Mutating an antibody against a DUF2922 domain-containing protein

The surface covered by the binder consisted of a helix, the loop following it and a neighbouring hydrophobic patch on the strands of a DUF2922 domain-containing protein from Bacillus piscicola. The binder was an antibody Fv. All structures and outcomes here were computed, and none was confirmed by experiment.

The target sequence was: MPEKTLEMRFVNEEKRIVTIRLPSPKENITSQEVSAAMDELLTHSVFSGSASVLASKEGARIVSRAVDPIPLS

The starting design was: VH: EVQLVESGGGLVQPGGSLRLSCAASGYTLGAPILNWVRQAPGKGLEWMGWIMYVLDLIIYADSVKGRFTFSLDTSKSTAYLQMNSLRAEDTAVYYCARPRHKERTAYWGQGTLVTVSS VL: DIQMTQSPSSLSASVGDRVTITCKASQNISKKLAWYQQKPGKAPKALIYSTNKLMSGVPYRFSGSGSGTDFTLTISSLQPEDFATYYCQQYYSNPRTFGQGTKVEIK

The two are predicted to dock like this:
């Protein structure tokens, strides 16, 4: 199965891009759900470890990674 | 008008388990963060963690990590707090609370009392 | 973790007094600070968010100020219904943390 990661991109108060990555997002997550979740994250600073305060949403994407191993024997 | 109603509190022996419910109305569960907060008798407020169901994001405070589990049933608009391996120091009034987007503050339920004693 | 320290832990005051409660964060929390009022047997009630923004329906005698690490809640003319315990809370980062509370009592 492909590995999927939800990437949510924000602009912080220093005008820099901050990307929050969540592995294995739920199947069938909608753009409306992601946008609403990003609004909640933006409003309430729910992630620890950010060096600065998030100011706005920049964008979001699902990144899929597939690995097809090549047998060596 | 967001409303939160906690239930399921009661008396339990040390080492026991209890499941609390937080029934929500006036908004759609999933994306909004739901906090759990407790207050021991005569003490201050202690944040226990939060859940955002739509992203499967759950954060627990260290004091409850591994013993307590947050979950949601969106079909019933109800959040659950499963408490295991309860200790006397877990005696408290338990609240669920949600930040209010427009005003960026929490809506609180009325609380439910959990007493852990022999 | 960000520690929130309130001062004083308790105070006695008369109706009409000006009351000031301070809250100090162990590191910069910008303006991500809320104030709550709690009466015995009741859930906390939010008064102020974002340091100085009053919740709807909160009397104007309540005000907040500060930024960074030092914050203040002021009640300009204490009323009988204001005798309660007050908590600050940072929501800048997880874990979210509360001050230990300040009990305002009748003198």
């Amino acid at each position: 199965m492909p590995e999927k990661t939800l990437e949510m991109r924000f602009v912080n108060e220093e005008k820099r891009i901050v990307t929050i990555r969540l592995p294995s997002p739920k199947e069938n997550i909608t753009s409306q759900e992601v946008s609403a979740a990003m609004d909640e994250l933006l409003t309430h600073s729910v992630f620890s470890g950010s060096a600065s305060v998030l100011a706005s949403k920049e964008g979001a994407r699902i990144v899929s990674r597939a690995v097809d191993p090549i047998p060596l024997s | 008008e967001v409303q939160l109603v906690e239930s399921g509190g009661g008396l339990v022996q040390p080492g026991g388990s209890l499941r609390l419910s937080c029934a929500a109305s006036g908004y759609t569960l999933g994306a909004p963060i739901l906090n759990w907060v407790r207050q021991a008798p005569g003490k201050g407020l202690e944040w226990m963690g939060w859940i955002m169901y739509v992203l499967d994001l759950i954060i627990y405070a260290d004091s409850v990590k591994g013993r307590f589990t947050f979950s949601l049933d969106t079909s019933k608009s109800t959040a659950y707090l499963q408490m295991n391996s309860l200790r006397a120091e877990d005696t408290a009034v338990y609240y669920c609370a949600r930040p209010r987007h427009k005003e960026r503050t929490a809506y609180w339920g009325q609380g439910t009392l959990v007493t852990v004693s022999s | 973790d960000i520690q929130m320290t309130q001062s004083p832990s308790s105070l006695s005051a008369s109706v009409g007094d000006r009351v000031t409660i301070t809250c100090k964060a162990s590191q910069n929390i910008s303006k991500k600070l809320a104030w709550y009022q709690q009466k015995p047997g009741k859930a906390p009630k939010a008064l102020i968010y974002s340091t100085n923004k009053l919740m709807s329906g909160v009397p104007y005698r309540f005000s907040g100020s500060g930024s960074g690490t030092d914050f203040t809640l002021t009640i300009s003319s204490l009323q009988p219904e204001d005798f309660a315990t007050y908590y600050c809370q940072q929501y800048y980062s997880n874990p979210r943390t509360f001050g230990q509370g300040t009990k305002v009592e009748i003198k």

Binder residues carry H: for the heavy chain or L: for the light chain, and residues without a prefix belong to the target. Numbering is sequential along each chain and follows no antibody scheme.

In the starting model, H:Met52, H:Val54, H:Leu55 and H:Leu57 of CDR-H2 covered the hydrophobic patch and the adjoining helix. H:Ile33 made a backbone hydrogen bond to Glu40, CDR-H3 lay over the end of the helix, and CDR-L3 hydrogen-bonded to the loop. Each round began from the best design so far, called the current lead, and was compared with it.

In round 1, due to H:Ala31Val and H:Arg100Gly, the predicted interaction was greatly reinforced. The alanine had touched Ala36, while valine reached Ala37 too, a plausible fit for a helix face with small, nonpolar side chains. H:Arg100 had made no lasting contact, and glycine only grazed His44, so any benefit there may have come from relieving bulk or freeing the backbone. L:Asn94 lost its backbone hydrogen bond to Ser48. Neither mutation could be credited alone, and both were carried forward.

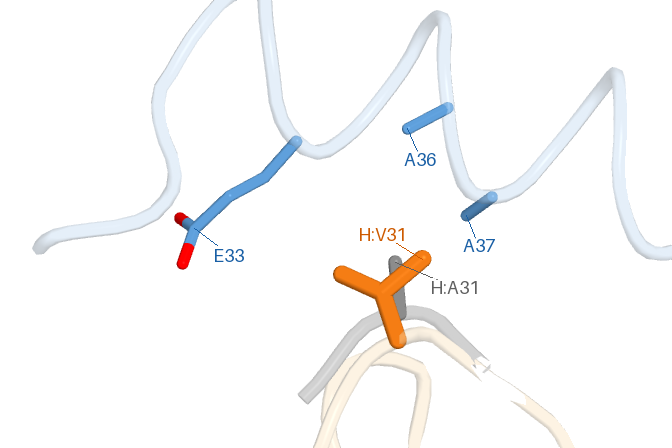
H:Ala31Val beside Glu33, Ala36 and Ala37, with the old side chain gray, the new one orange and target residues blue. Throughout, dashed lines are the polar contacts of just the one model drawn; the text follows the consensus of the predictions, so the two can differ.

Round 2 paired L:Ser30Tyr with L:Asn94Gln, and the prediction suggested no real difference in affinity. The tyrosine brushed Ser50, where serine had made no steady contact. Glutamine gave up the asparagine's hydrogen bond to the Val46 backbone. Nearby, L:Tyr92 gained a bond to the Gly49 backbone as L:Arg96 lost one to that of Ser45, so gains and losses may have cancelled. The current lead stayed.

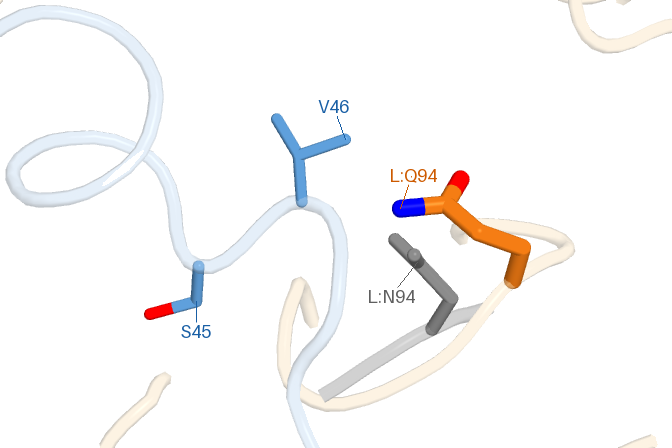
L:Asn94Gln beside Ser45 and Val46.

In round 3, H:His101Tyr and L:Ser30Tyr were expected to leave affinity about the same. The ring at H:101 moved its contact from Thr43 to His44, L:Tyr30 settled against Val53, and H:Arg98 formed a salt bridge with Glu40. These additions brought no clear advantage, for reasons the contacts did not reveal, and neither mutation was kept.

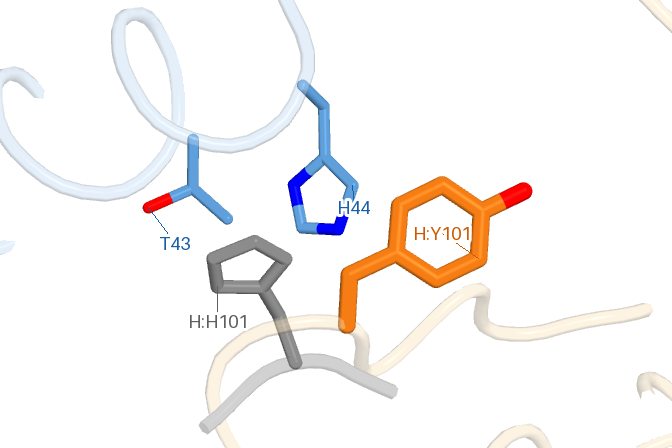
H:His101Tyr beside Thr43 and His44.

For H:Pro32Leu with L:Tyr92Phe, in round 4, modelled binding was essentially unaltered. Leucine rested more fully against Glu40 than proline had. Phenylalanine, lacking the hydroxyl, retained Val53 but let go of Gly49 and Ser50. Closer contact with the helix perhaps offset poorer coverage of the loop, and the current lead was retained.

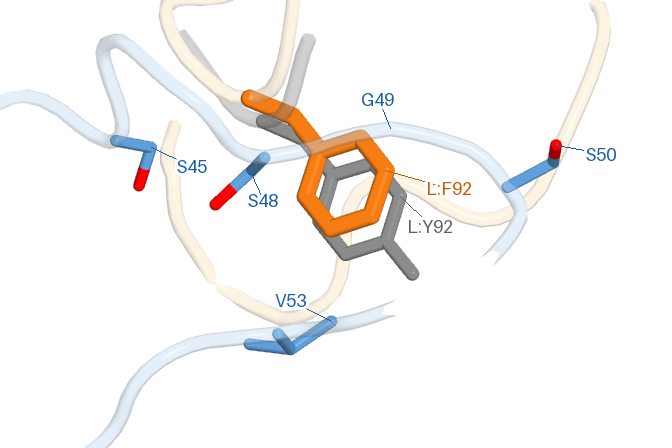
L:Tyr92Phe with Ser45, Ser48, Gly49, Ser50 and Val53.

Given H:Pro32Ile and L:Tyr91Val, the variant of round 5 was expected to roughly equal the current lead. Isoleucine also drew closer to Glu40, and the H:Arg98 salt bridge appeared again. However, the small valine lost the tyrosine's contact with His44, and L:Arg96 lost its hydrogen bond to the His44 backbone. This apparent trade was not adopted.

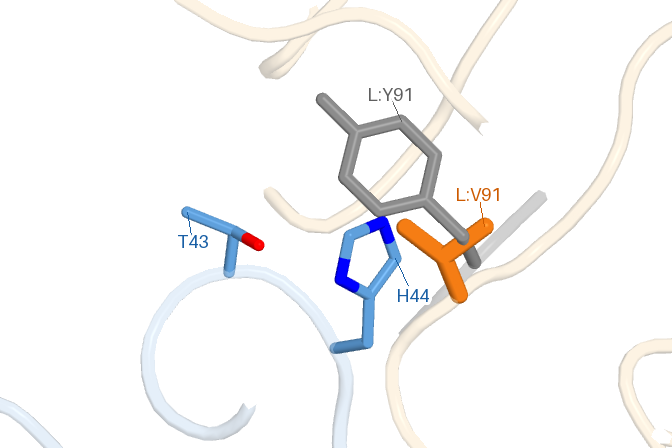
L:Tyr91Val beside Thr43 and His44.

In round 6, H:Leu55Ile and H:Gly100Ser made the antibody bind far worse in the prediction. The leucine had nestled among Met8, Leu22 and Ala37, and the glycine had skimmed His44. The variant could not be placed reliably, so its contacts were unknown. Branching nearer the backbone may have spoiled the hydrophobic fit, or serine may have constrained CDR-H3. Both were discarded.

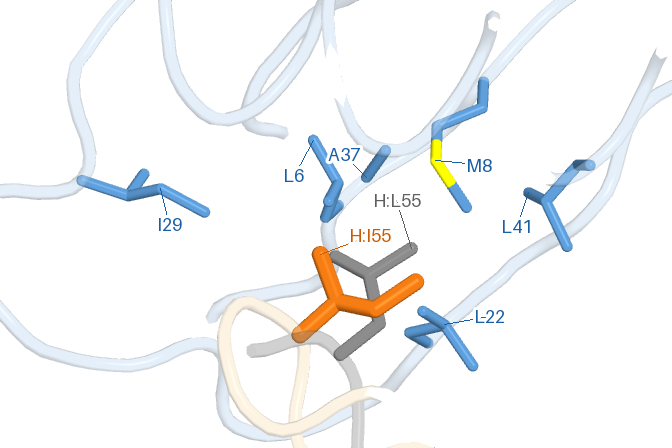
H:Leu55Ile with Leu6, Met8, Leu22, Ile29, Ala37 and Leu41.

Due to H:Val54Arg and H:Asp56Tyr, in round 7, the modelled interaction was severely undermined. Valine had lain against Ile29 and Glu33, and aspartate had formed a salt bridge with Lys26. No dependable arrangement emerged for this rejected variant. Removing a negative charge and adding a positive one near the lysine was a plausible cause, as was the extra bulk.

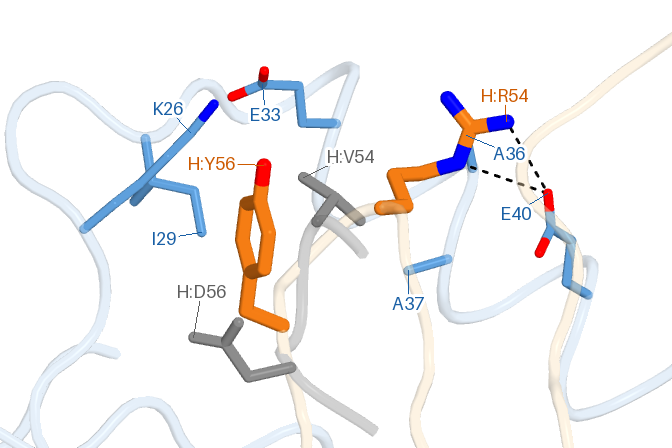
H:Val54Arg and H:Asp56Tyr with target residues including Lys26, Ile29 and Glu33.

Round 8 combined H:Val31Phe with L:Lys32Tyr, and the prediction pointed to a large loss in affinity. Valine had covered Ala36 and Ala37, while lysine had hydrogen-bonded to Ser45. Either aromatic ring might have been too large for its site, but without a trustworthy structure this remained conjecture. The current lead stood.

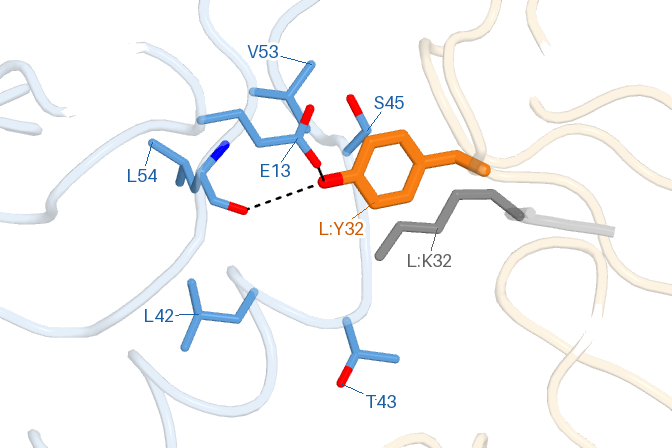
L:Lys32Tyr with target residues including Leu42, Thr43, Ser45 and Val53.

In round 9, H:Ile33Leu and H:Asp56Gly were expected to lower affinity. Leucine preserved the backbone hydrogen bond to Glu40 and the contacts with Glu40 and His44, and also reached Val46. Glycine abolished the salt bridge to Lys26. That loss seemed the likelier cause, although the mutations were not tested separately, and neither was kept.

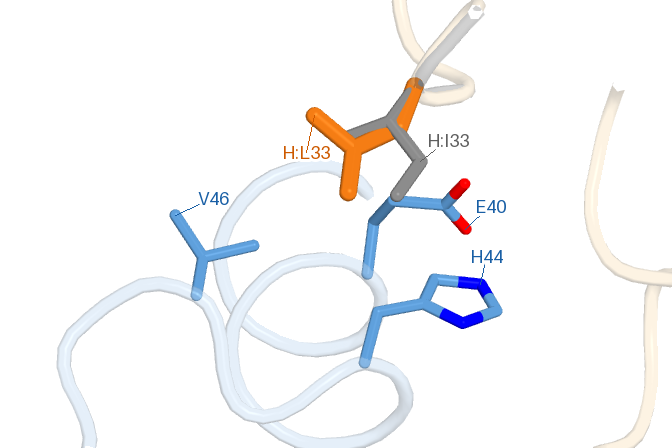
H:Ile33Leu beside Glu40, His44 and Val46.

For H:Pro32Ala with H:Leu55Tyr, in round 10, computed binding was badly impaired. The variant had no convincing placement and was dropped. Proline had only grazed Glu40 but may have shaped CDR-H1. Tyrosine brought a larger, more polar group to the leucine's site among Met8, Leu22 and Ala37. As in round 6, the result was consistent with a patch selective for shape.

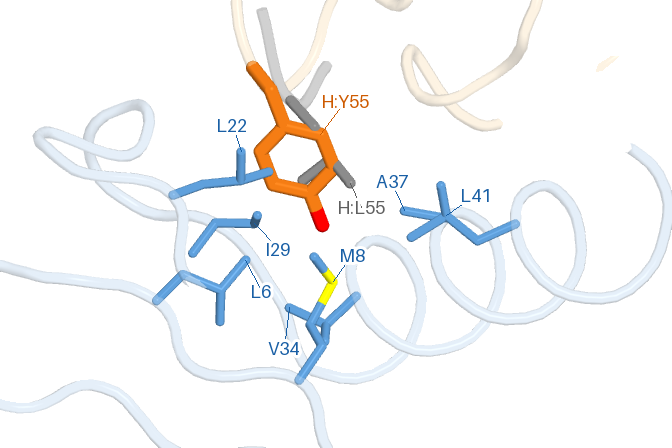
H:Leu55Tyr with target residues including Met8, Leu22, Ala37 and Leu41.

Given H:Val31Thr and H:Pro99Ser, the variant of round 11 was expected to fall short of the current lead. Threonine still met Ala36 and Ala37, but put a hydroxyl in place of a methyl beside these nonpolar residues. Serine touched Glu40 and His44 only lightly, whereas proline had rested against His44. Reduced nonpolar contact at either site could explain the decline, and both were set aside.

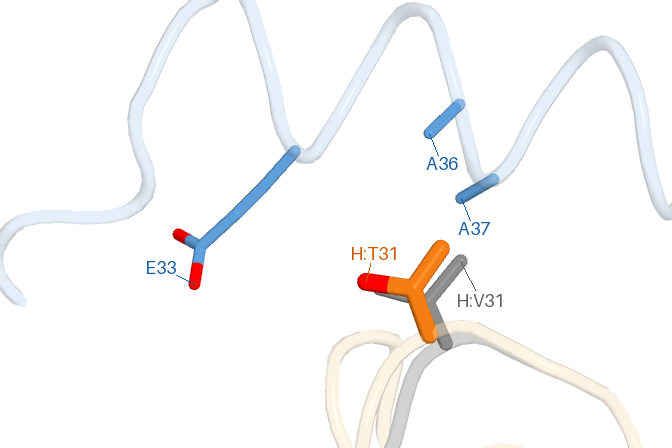
H:Val31Thr beside Glu33, Ala36 and Ala37.

In round 12, H:Pro99Met and L:Arg96Tyr made the antibody bind better in the prediction. Arginine had hydrogen-bonded to the backbones of His44 and Ser45. Tyrosine kept the Ser45 bond and lay against both residues, while methionine touched His44 less than proline had. H:Trp50 and L:Tyr92 gained hydrogen bonds with Ser45, and H:Arg98 paired with Glu40, although L:Lys32 lost its Ser45 bond and H:Leu57 eased away from Leu22. Since the salt bridge had appeared without net benefit in rounds 3 and 5, a better fit around His44 and Ser45 seemed the stronger explanation. Both mutations entered the current lead.

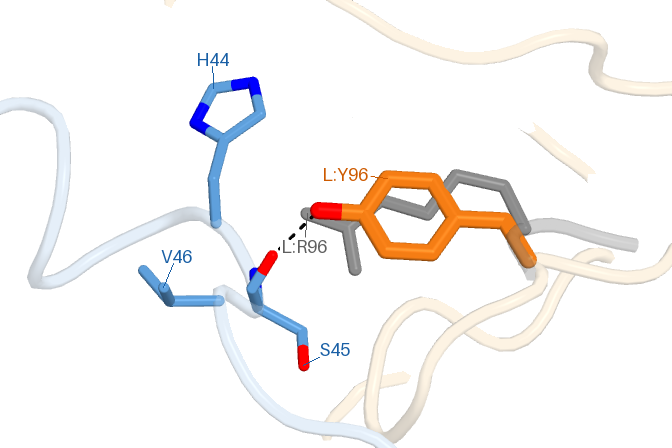
L:Arg96Tyr beside His44, Ser45 and Val46.

Due to H:Pro32Val and H:Leu57Thr, in round 13, the predicted interaction was sharply weakened. Proline had made only glancing contact with Glu40, as had leucine with Leu22, Leu41 and Val46, and the variant gave no reliable complex. Other aliphatic residues at H:32 had been tolerated in rounds 4 and 5, so suspicion fell on the shorter, polar threonine facing a hydrophobic surface. The pair was rejected.

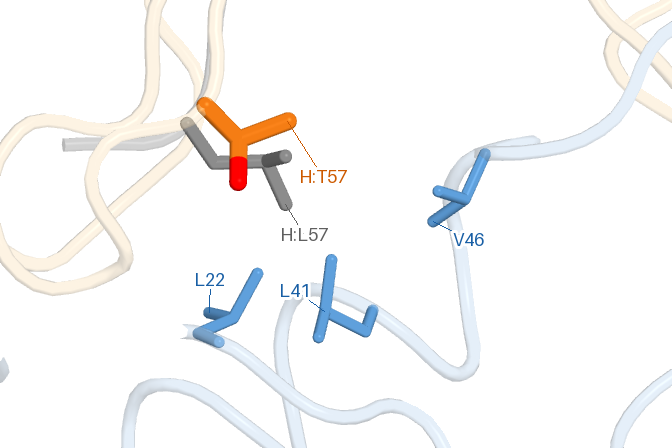
H:Leu57Thr beside Leu22, Leu41 and Val46, with the variant laid onto the earlier design's pose.

Round 14 joined H:Ile33Val to L:Asn94Leu, and the prediction indicated a steep loss in affinity. The binder shifted on the target. Valine lacked the isoleucine's backbone hydrogen bond to Glu40 and its contact with His44. Asparagine had hydrogen-bonded to the backbones of Val46 and Phe47, whereas leucine merely leaned on His44 and Val46. Losing polar anchors on both helix and loop probably outweighed the contacts gained elsewhere, and the current lead remained.

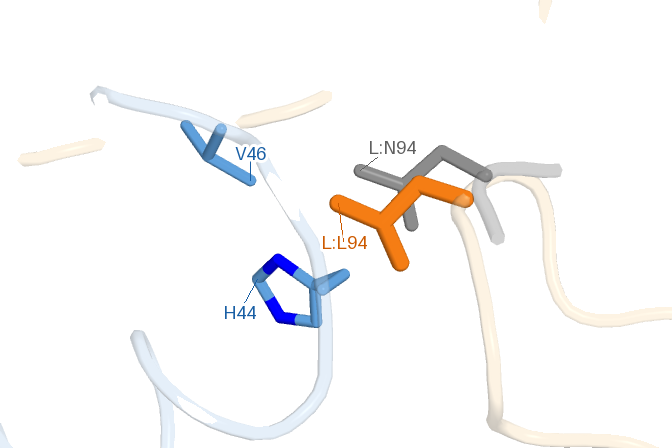
L:Asn94Leu beside His44 and Val46, with the earlier binder laid onto the variant's pose.

In round 15, H:Ile33Trp and H:His101Arg were expected to lower affinity greatly. Tryptophan spread across Glu40, Leu41, His44 and Val46 but lost the backbone hydrogen bond to Glu40. Arginine exchanged a faint contact with Thr43 for one with His44. H:Trp50 lost its Ser45 bond and H:Met52 its contact with Leu41, suggesting that the large ring crowded its neighbours. Neither mutation was kept.

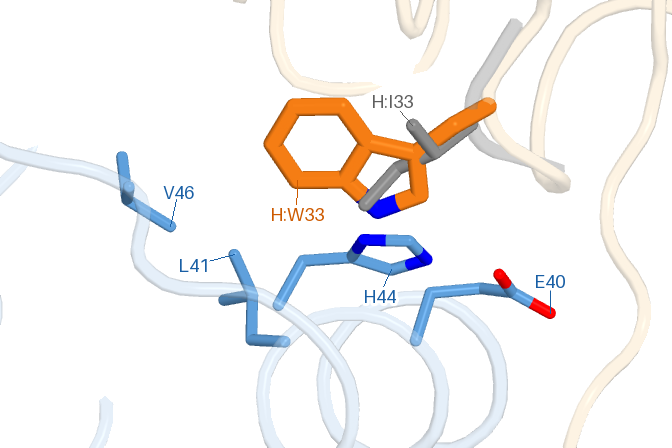
H:Ile33Trp with Glu40, Leu41, His44 and Val46.

For H:His101Tyr with L:Asn94Gln, in round 16, modelled binding improved. Tyrosine sat more firmly against Thr43 than histidine had. Glutamine surrendered the asparagine's side-chain hydrogen bonds but kept the backbone-to-backbone bond with Phe47 and the contact with Ser48. H:Leu57 closed onto Leu41 and Val46, and H:Met99 gained a backbone hydrogen bond to His44, although some contact with Ser45 was lost. Each mutation had brought no gain alongside L:Ser30Tyr in rounds 2 and 3, so their value may have depended on their partner or on the changes of round 12. Both were carried forward.

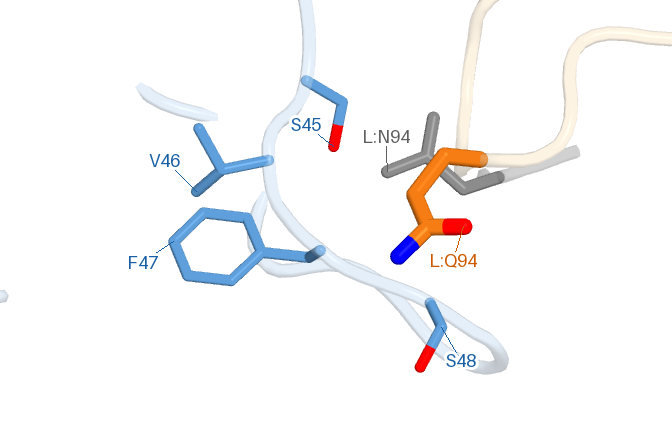
L:Asn94Gln with Ser45, Val46, Phe47 and Ser48.

Given H:Tyr53Asp and L:Tyr96His, the variant of round 17 was expected to bind less well than the current lead. H:Tyr53 had lain along Lys26, which aspartate scarcely reached despite its complementary charge. Histidine only brushed His44, losing the hydrogen bonds that L:Tyr96 had made to His44 and the Ser45 backbone. Either replacement may have been too short, and neither was adopted.

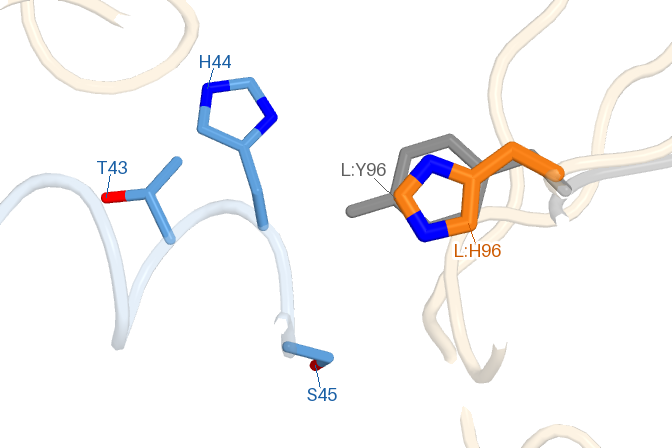
L:Tyr96His beside Thr43, His44 and Ser45.

The best design overall came from round 16 and was predicted, with a confidently modelled interface, to bind far better than the start. It carried H:Ala31Val, H:Pro99Met, H:Arg100Gly, H:His101Tyr, L:Asn94Gln and L:Arg96Tyr.

Its sequence was: VH: EVQLVESGGGLVQPGGSLRLSCAASGYTLGVPILNWVRQAPGKGLEWMGWIMYVLDLIIYADSVKGRFTFSLDTSKSTAYLQMNSLRAEDTAVYYCARMGYKERTAYWGQGTLVTVSS VL: DIQMTQSPSSLSASVGDRVTITCKASQNISKKLAWYQQKPGKAPKALIYSTNKLMSGVPYRFSGSGSGTDFTLTISSLQPEDFATYYCQQYYSQPYTFGQGTKVEIK

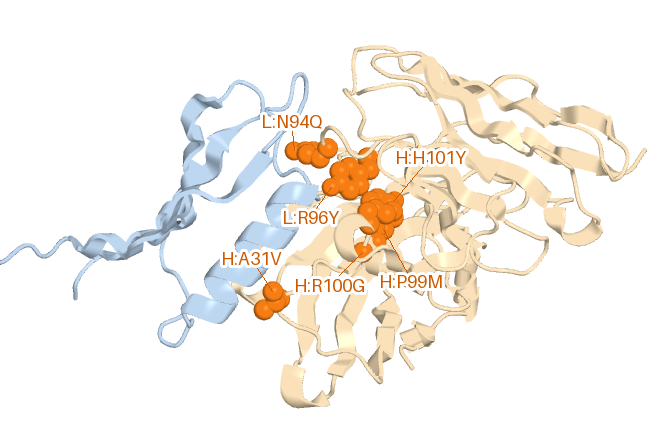
The final complex, with the target pale blue, the binder pale orange and side chains that differ from the start as orange spheres.

Because mutations came in pairs, the preferences of single positions remained inferences. Over the helix and hydrophobic patch, the predictions favored moderately sized nonpolar side chains: H:Val31 by Ala36, H:Ile33 with its backbone bonded to Glu40, H:Leu55 against Met8 and Leu22, and H:Leu57 against Leu41 and Val46. H:Trp50, H:Met52 and H:Val54 completed this surface, flanked by H:Tyr53 and the negative H:Asp56 at Lys26 and by the positive H:Arg98 at Glu40.

At the helix end and loop, they favored tyrosines at H:101 and L:96, accompanied by H:Met99 and H:Gly100, and an amide residue at L:94 within a CDR-L3 hydrogen-bonded to the target backbone. They disfavored variants that put bulky rings at H:31 or H:33, reshaped H:Leu55, brought polarity or charge to the nonpolar contacts, removed the salt bridge to Lys26, or gave up the backbone hydrogen bonds to Glu40 and Phe47.